Biochemist: The target is HsaB, the reductase subunit of a flavin-dependent monooxygenase.

Its sequence is: MSLSSTAIEPLRFREALGHYASGITVITTHLEDEPIGFTCQSFHSVSMSPPLVSFSVMSSSGSYPKIRQAGRFAVNILSDEQVRISKQFARRGTDKWHEVEWRESPLGNPIIAGSLHWLDCEIYAEHAAGDHLIVIGEVKALNLQEAAATQPLLYYKGQYRNIAEHCEA

The starting nanobody, numbered sequentially along its chain, is: DVQLVESGGGLVQPGGSLRLSCVASGFTISSYYMGWVRQAPGKGLEWVSEISPSGSTDYADSVKGRFAISRDNAKNTLYLQMNRLKPEDTAVYYCARGEGMLMEDFYAGQGTQVTVSS

Predicted structure:
């Protein structure tokens, strides 16, 4: 059906999607002693057996080609105390690692201090999907860190948000 | 028909000032992270400044104290006041809106040239 009047306007699409709240992650790797990372809100679980997760990234991403070359990455799930980290890794053309404390995961990926928890992955598959790639990672190690903050950082309608303490069913 | 239209660039001597404007149409700027990025000749994009939906501002170290981002929500317009300009500020300046679910991506206008030279 060729109906140009039914084309979805990009900003209406983005606005509609903004009503779906998400957590925030930072995807990290090491390539030739250079730490690489970017802020990502498209993280999802995929499979239990094998344990798979996914994220999507623009085909024009500056960061993903380096992650693909490394073949591995960590998913750092951010806490509500890490708005600065989220903003810093979202800014193209900056020193993203300025004043960022981190240590290596079992696979050698940066694990950012203060993260709620992390998943250590090898790239399992990647699939083209329009102007994005869907990247599938197989989880090889994980840890539930007992960070000082116990609540996730959320994103909803273009704003950082926190979990309400209690929500009656 | 989303548009970001930058203006206010030009040729200025070192130490001078310019005010960049960005008129947005097709969306409400106060609902988004808005900002300025720049590209110097032969260089990659460099993040300059941003303003959050709540009005919190942030700046690259290279411009902090000299540049001020602001917005006029009634006119749906974003501004960048640039003071004490230096030759290294020479670049095309783009008005940028943070895109959807990917924080590292943005929608930008066609840009406005700022040239700082004696």

What is the site like?

Structural biologist: It includes the target's helical Leu11 and Arg14, a basic stretch from Lys87 to Lys96, and strands bearing Tyr155 and Tyr160. Every structure and outcome here is computed, with nothing measured.

Biochemist: What does the binder mutation Gly100→Asp do?

Structural biologist: Gly100 grazes the target's Arg14, Gln41 and Tyr155. The mutation is predicted to be neutral, so the starting design remains the incumbent, our best so far. Asp100 forms a salt bridge with Arg14, without evident benefit.

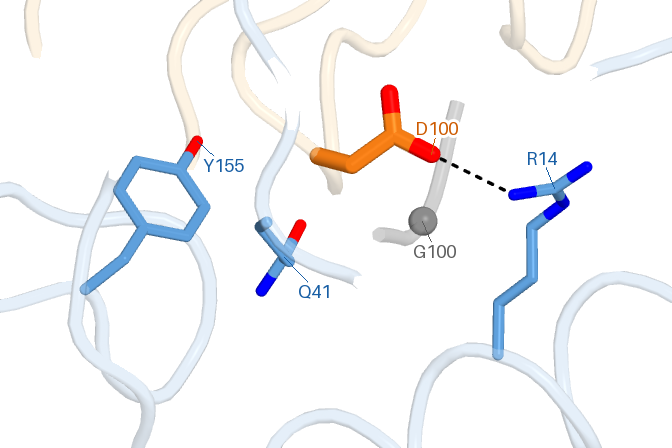
Gly100→Asp near Arg14, Gln41 and Tyr155, with the old residue gray, the new orange and target residues blue. In every panel, a dashed line is a polar contact in that particular model; the discussion ignores those that don't recur across predictions.

Biochemist: And Tyr32→Lys, in CDR1?

Structural biologist: Tyr32 rests against target Arg14. This candidate ties with the incumbent in silico and is set aside. Lys32 puts like charges close together, and the contacts don't explain why that is tolerated.

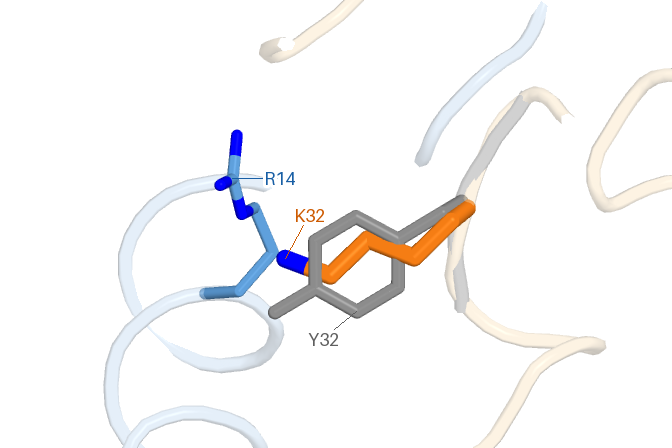
Tyr32→Lys beside target Arg14, with the old binder overlaid on the new pose.

Biochemist: What about Glu50→Tyr, in CDR2?

Structural biologist: Glu50 makes a salt bridge with target Arg91. Replacing it is expected to hurt. No reliable pose emerges, perhaps because uncharged tyrosine cannot maintain that pairing.

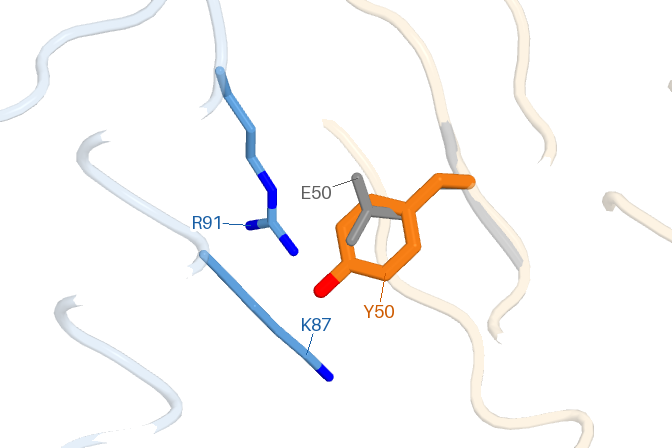
Glu50→Tyr overlaid on the earlier pose, near target Lys87 and Arg91.

Biochemist: Back in CDR1, Tyr33→Glu?

Structural biologist: Tyr33 lies against target Lys87 and Tyr160. The prediction is neutral, so the incumbent stays. The pose shifts, leaving Glu33 just brushing target Arg14.

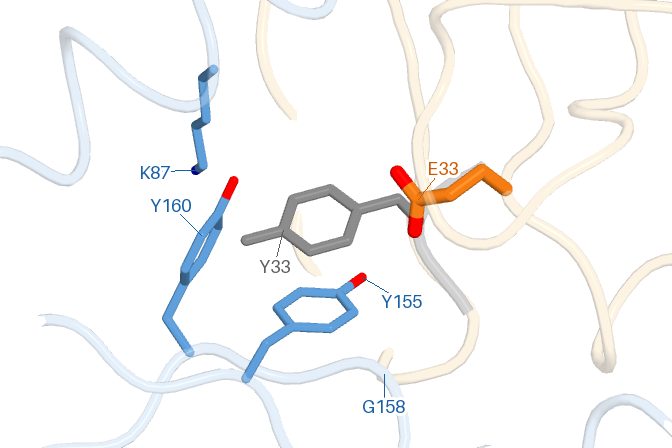
Tyr33→Glu with target Lys87, Tyr155 and Tyr160.

Biochemist: How about Glu99→Gln with Glu104→Leu?

Structural biologist: Glu99 skims target Arg14, while Glu104 lightly touches a patch including Ser63, Arg92 and Lys96. The pair underperforms in silico. Its placement is uncertain; losing acids near basic residues may be responsible.

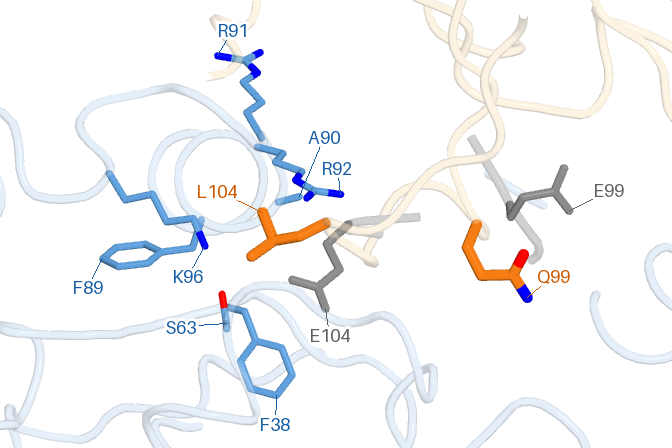
Glu99→Gln and Glu104→Leu with target Ser63, Arg92 and Lys96.

Biochemist: And Tyr33→Ile, Gly100→Arg and Glu104→Asp together?

Structural biologist: Tyr33 meets target Lys87 and Tyr160; the other two have only their glancing contacts. The combination is predicted to be neutral and isn't kept. In a shifted pose, Arg100 leans on target Tyr155, Ile33 grazes it, and Asp104 brushes Phe38 and Thr39. Gains may offset losses.

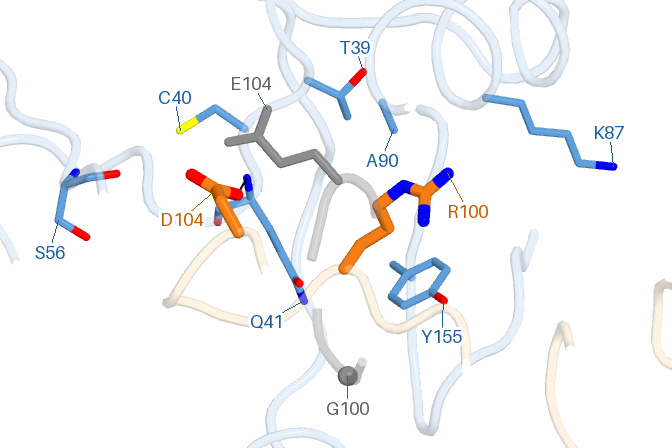
Gly100→Arg and Glu104→Asp near target Thr39 and Tyr155, with the old binder overlaid on the new pose.

Biochemist: What about Tyr32→Glu?

Structural biologist: Tyr32 still rests on target Arg14. This candidate outperforms in silico and becomes the incumbent. Glu32 forms a salt bridge with Arg14, the likely source of the gain. Elsewhere, binder Tyr33 gains contact with target Tyr155, and binder Asp58 pairs with Lys87.

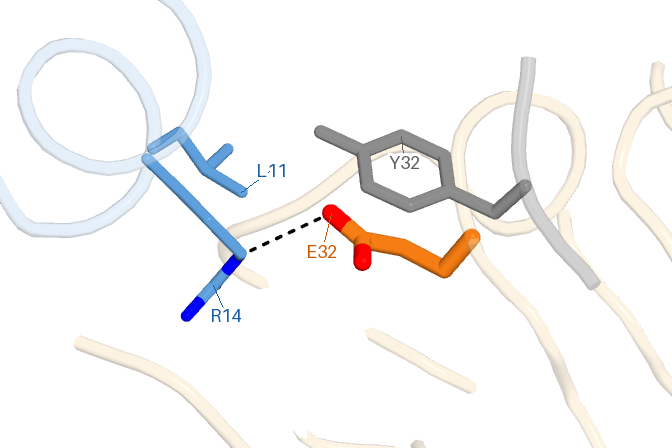
Tyr32→Glu beside target Leu11 and Arg14.

Biochemist: And Tyr33→Asp with Phe106→Leu?

Structural biologist: Tyr33 now sits against target Tyr155, and Phe106 skims Met58 and Arg92. The pair is predicted to be strongly deleterious. No dependable pose results; losing aromatic surface may matter, but neither mutation is isolated.

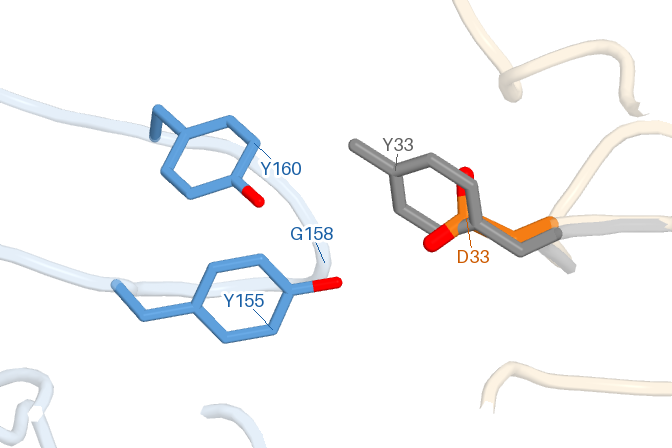
Tyr33→Asp overlaid on the earlier pose, near target Tyr155, Gly158 and Tyr160.

Biochemist: What happens with Glu50→Trp and Met101→Trp?

Structural biologist: Glu50 pairs with target Arg91. Met101 nestles among target Ile24, Thr39 and Tyr155, its backbone hydrogen-bonding to that tyrosine. These mutations are expected to hurt badly. The binder cannot be placed reliably, plausibly through a lost salt bridge plus crowding.

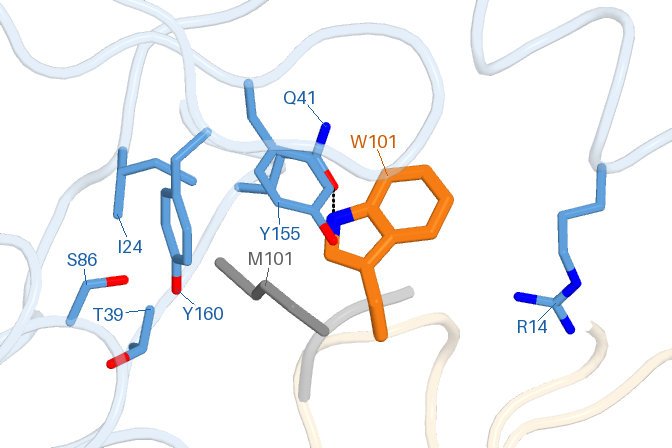
Met101→Trp among target Ile24, Thr39 and Tyr155.

Biochemist: And Gly26→Met, Tyr33→Leu and Met103→Trp?

Structural biologist: Gly26 grazes target Leu11, Tyr33 contacts Tyr155, and Met103 shares a backbone hydrogen bond with Ala90. The predicted effect is neutral, leaving the incumbent unchanged. Met26 still only grazes Leu11, Leu33 has no stable partner, and Trp103 lies on target Arg91. Binder Glu46 gains contact with target Gly93, but binder Asp58 and Glu104 lose interactions, possibly cancelling any benefit.

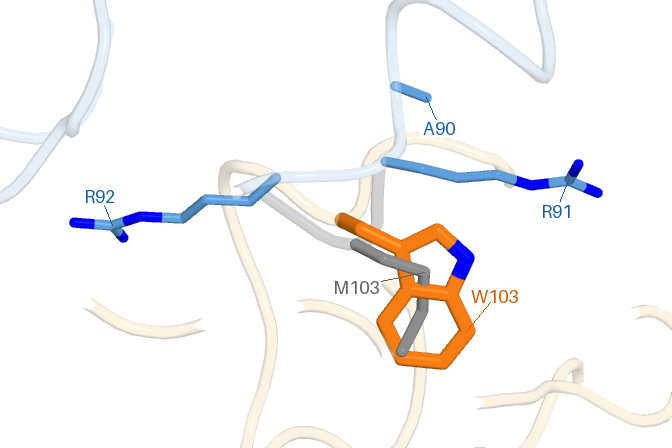
Met103→Trp beside target Ala90, Arg91 and Arg92.

Biochemist: What about Met101→Phe alone?

Structural biologist: Met101 fits among target Ile24, Thr39 and Tyr155. The swap is predicted to be deleterious. Without a trustworthy pose, I can only infer that a rigid ring fits less well than flexible methionine.

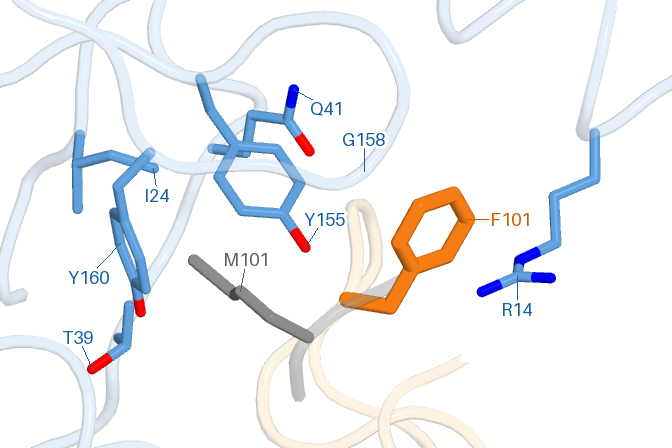
Met101→Phe among target Ile24, Thr39 and Tyr155.

Biochemist: And Thr28→Leu with Leu102→Ser?

Structural biologist: Thr28, in CDR1, brushes target Leu11, and Leu102 presses against Thr39 and Ala90. This candidate outperforms by a wide margin in silico and becomes the incumbent. Leu28 settles against Leu11, Ser102 only grazes Ala90, and binder Met103 gains a backbone hydrogen bond with target Arg92. Added hydrophobic contact could help, as could a smaller side chain letting the backbones meet.

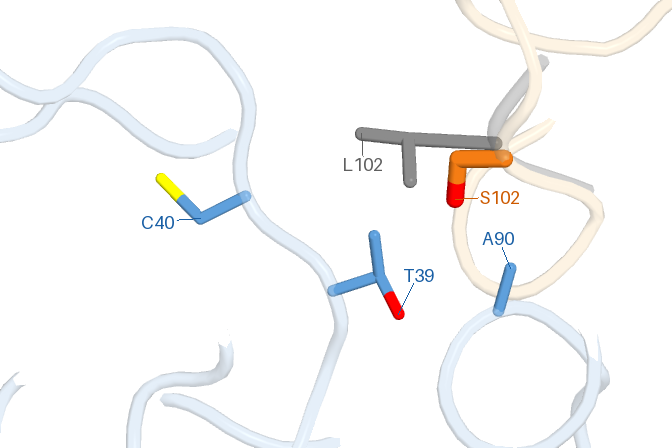
Leu102→Ser near target Thr39, Cys40 and Ala90.

Biochemist: What does the reversion Glu32→Tyr do?

Structural biologist: Glu32 lies against target Arg14 in a salt bridge. Reverting is expected to hurt, so glutamate stays. Tyr32 keeps the contact without the charge, suggesting the pairing matters. Other contacts rearrange too: binder Tyr33 leaves target Tyr155, and binder Trp47 switches its backbone bond from Arg92 to Gly93.

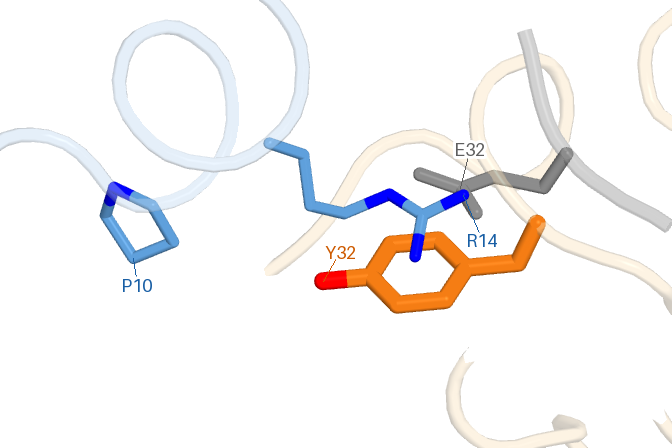
Glu32→Tyr beside target Pro10 and Arg14.

Biochemist: How about Tyr33→His, Asp58→Pro and Phe106→Ile?

Structural biologist: Tyr33 contacts target Tyr155, Asp58 in CDR2 forms a salt bridge with Arg91, and Phe106 rests on Arg92. The trio underperforms severely in silico. Its pose is unresolved; proline removes a charge and constrains the backbone, though any of the three could contribute.

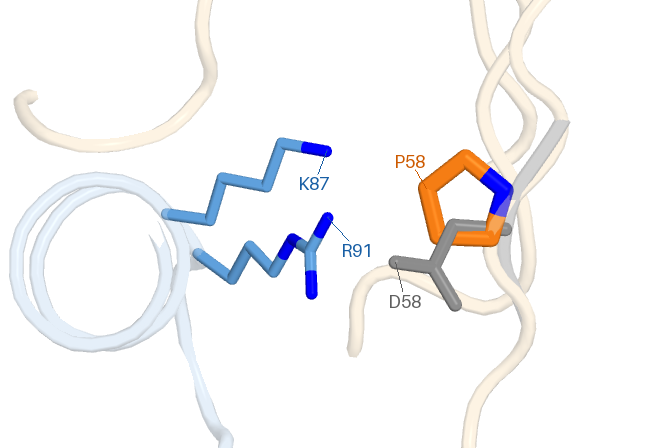
Asp58→Pro overlaid on the earlier pose, near target Lys87 and Arg91.

Biochemist: And Glu32→Phe, Gly100→Ala and Glu104→Val?

Structural biologist: Glu32 pairs with target Arg14, while Gly100 skims Arg14 and Tyr155. Glu104 now hydrogen-bonds to target Ser63 and Ala90, contacts Arg92 and forms a salt bridge with Lys96. The set is predicted to be highly deleterious. No convincing pose appears, perhaps because both salt bridges are removed.

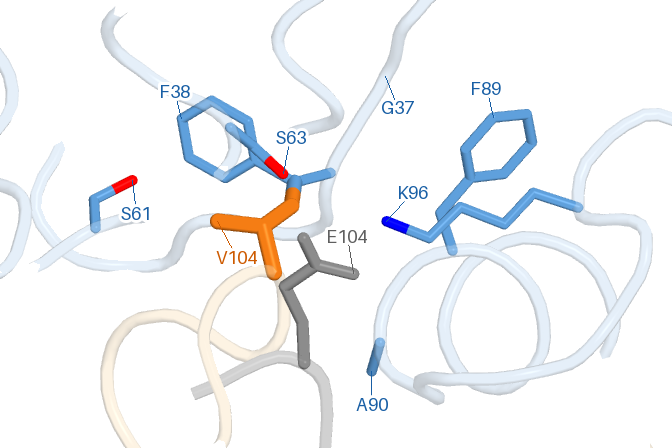
Glu104→Val near target Ser63, Ala90 and Lys96.

Biochemist: What about Asp58→Ser with Glu104→Asn?

Structural biologist: Those acids pair with target Arg91 and Lys96, respectively. Changing both is expected to hurt greatly. The placement is again uncertain, and polarity alone seems a poor substitute for charge and reach at one or both positions.

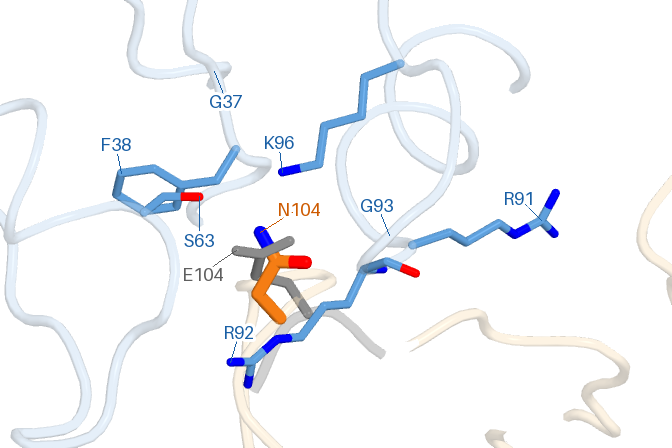
Glu104→Asn overlaid on the earlier pose, near target Ser63, Arg92 and Lys96.

Biochemist: And Tyr33→Trp, Pro53→Leu and Met103→Phe?

Structural biologist: Tyr33 contacts target Tyr155, Pro53 in CDR2 grazes Gly158, and Met103 hydrogen-bonds to the backbones of Ala90 and Arg92. The combination is predicted to be beneficial and becomes the incumbent. Trp33 hydrogen-bonds to the backbone of target Gly158 and lies against Tyr160, Leu53 covers Gly158 and Gln159, and Phe103 keeps the backbone bonds. Better coverage around Gly158 may explain the gain, though no single mutation can be credited.

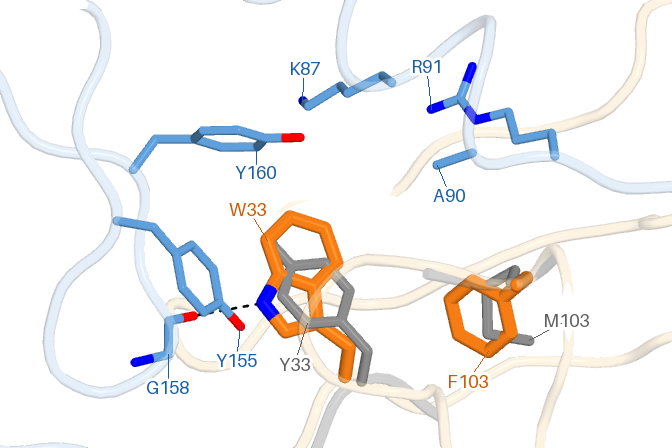
Tyr33→Trp and Met103→Phe with target Ala90, Gly158 and Tyr160.

Biochemist: Which design comes out best overall?

Structural biologist: That last candidate, which far outperforms the start in silico and has a confidently predicted interface. It carries Thr28→Leu, Tyr32→Glu, Tyr33→Trp, Pro53→Leu, Leu102→Ser and Met103→Phe.

Its sequence is: DVQLVESGGGLVQPGGSLRLSCVASGFLISSEWMGWVRQAPGKGLEWVSEISLSGSTDYADSVKGRFAISRDNAKNTLYLQMNRLKPEDTAVYYCARGEGMSFEDFYAGQGTQVTVSS

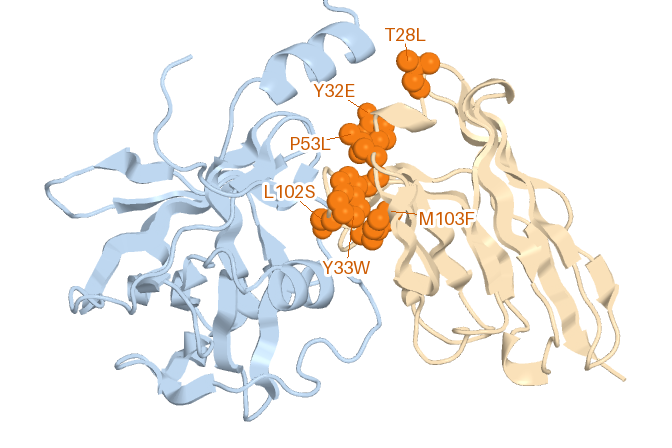
The final complex, with the target pale blue, the binder pale orange and side chains that differ from the start as orange spheres.

Biochemist: So what does this target want from a binder?

Structural biologist: The predictions favor well-placed acids: binder Glu32 against target Arg14, Glu50 and Asp58 against Arg91, and Glu104 against Lys96 and Ser63. They also favor flexible, hydrophobic Met101 beside target Ile24 and Tyr155, and backbone hydrogen bonds from binder positions 47, 103 and 104 to the target's Ala90–Arg92 stretch. The binder's hydrophobic Leu28 and small Ser102 are supported only as a pair, and bulky Trp33, Leu53 and Phe103 only as a group.

The predictions argue against aromatic rings at binder position 101 and against removing those acids, although the evidence for Asp58 and Glu104 comes only from combined mutations.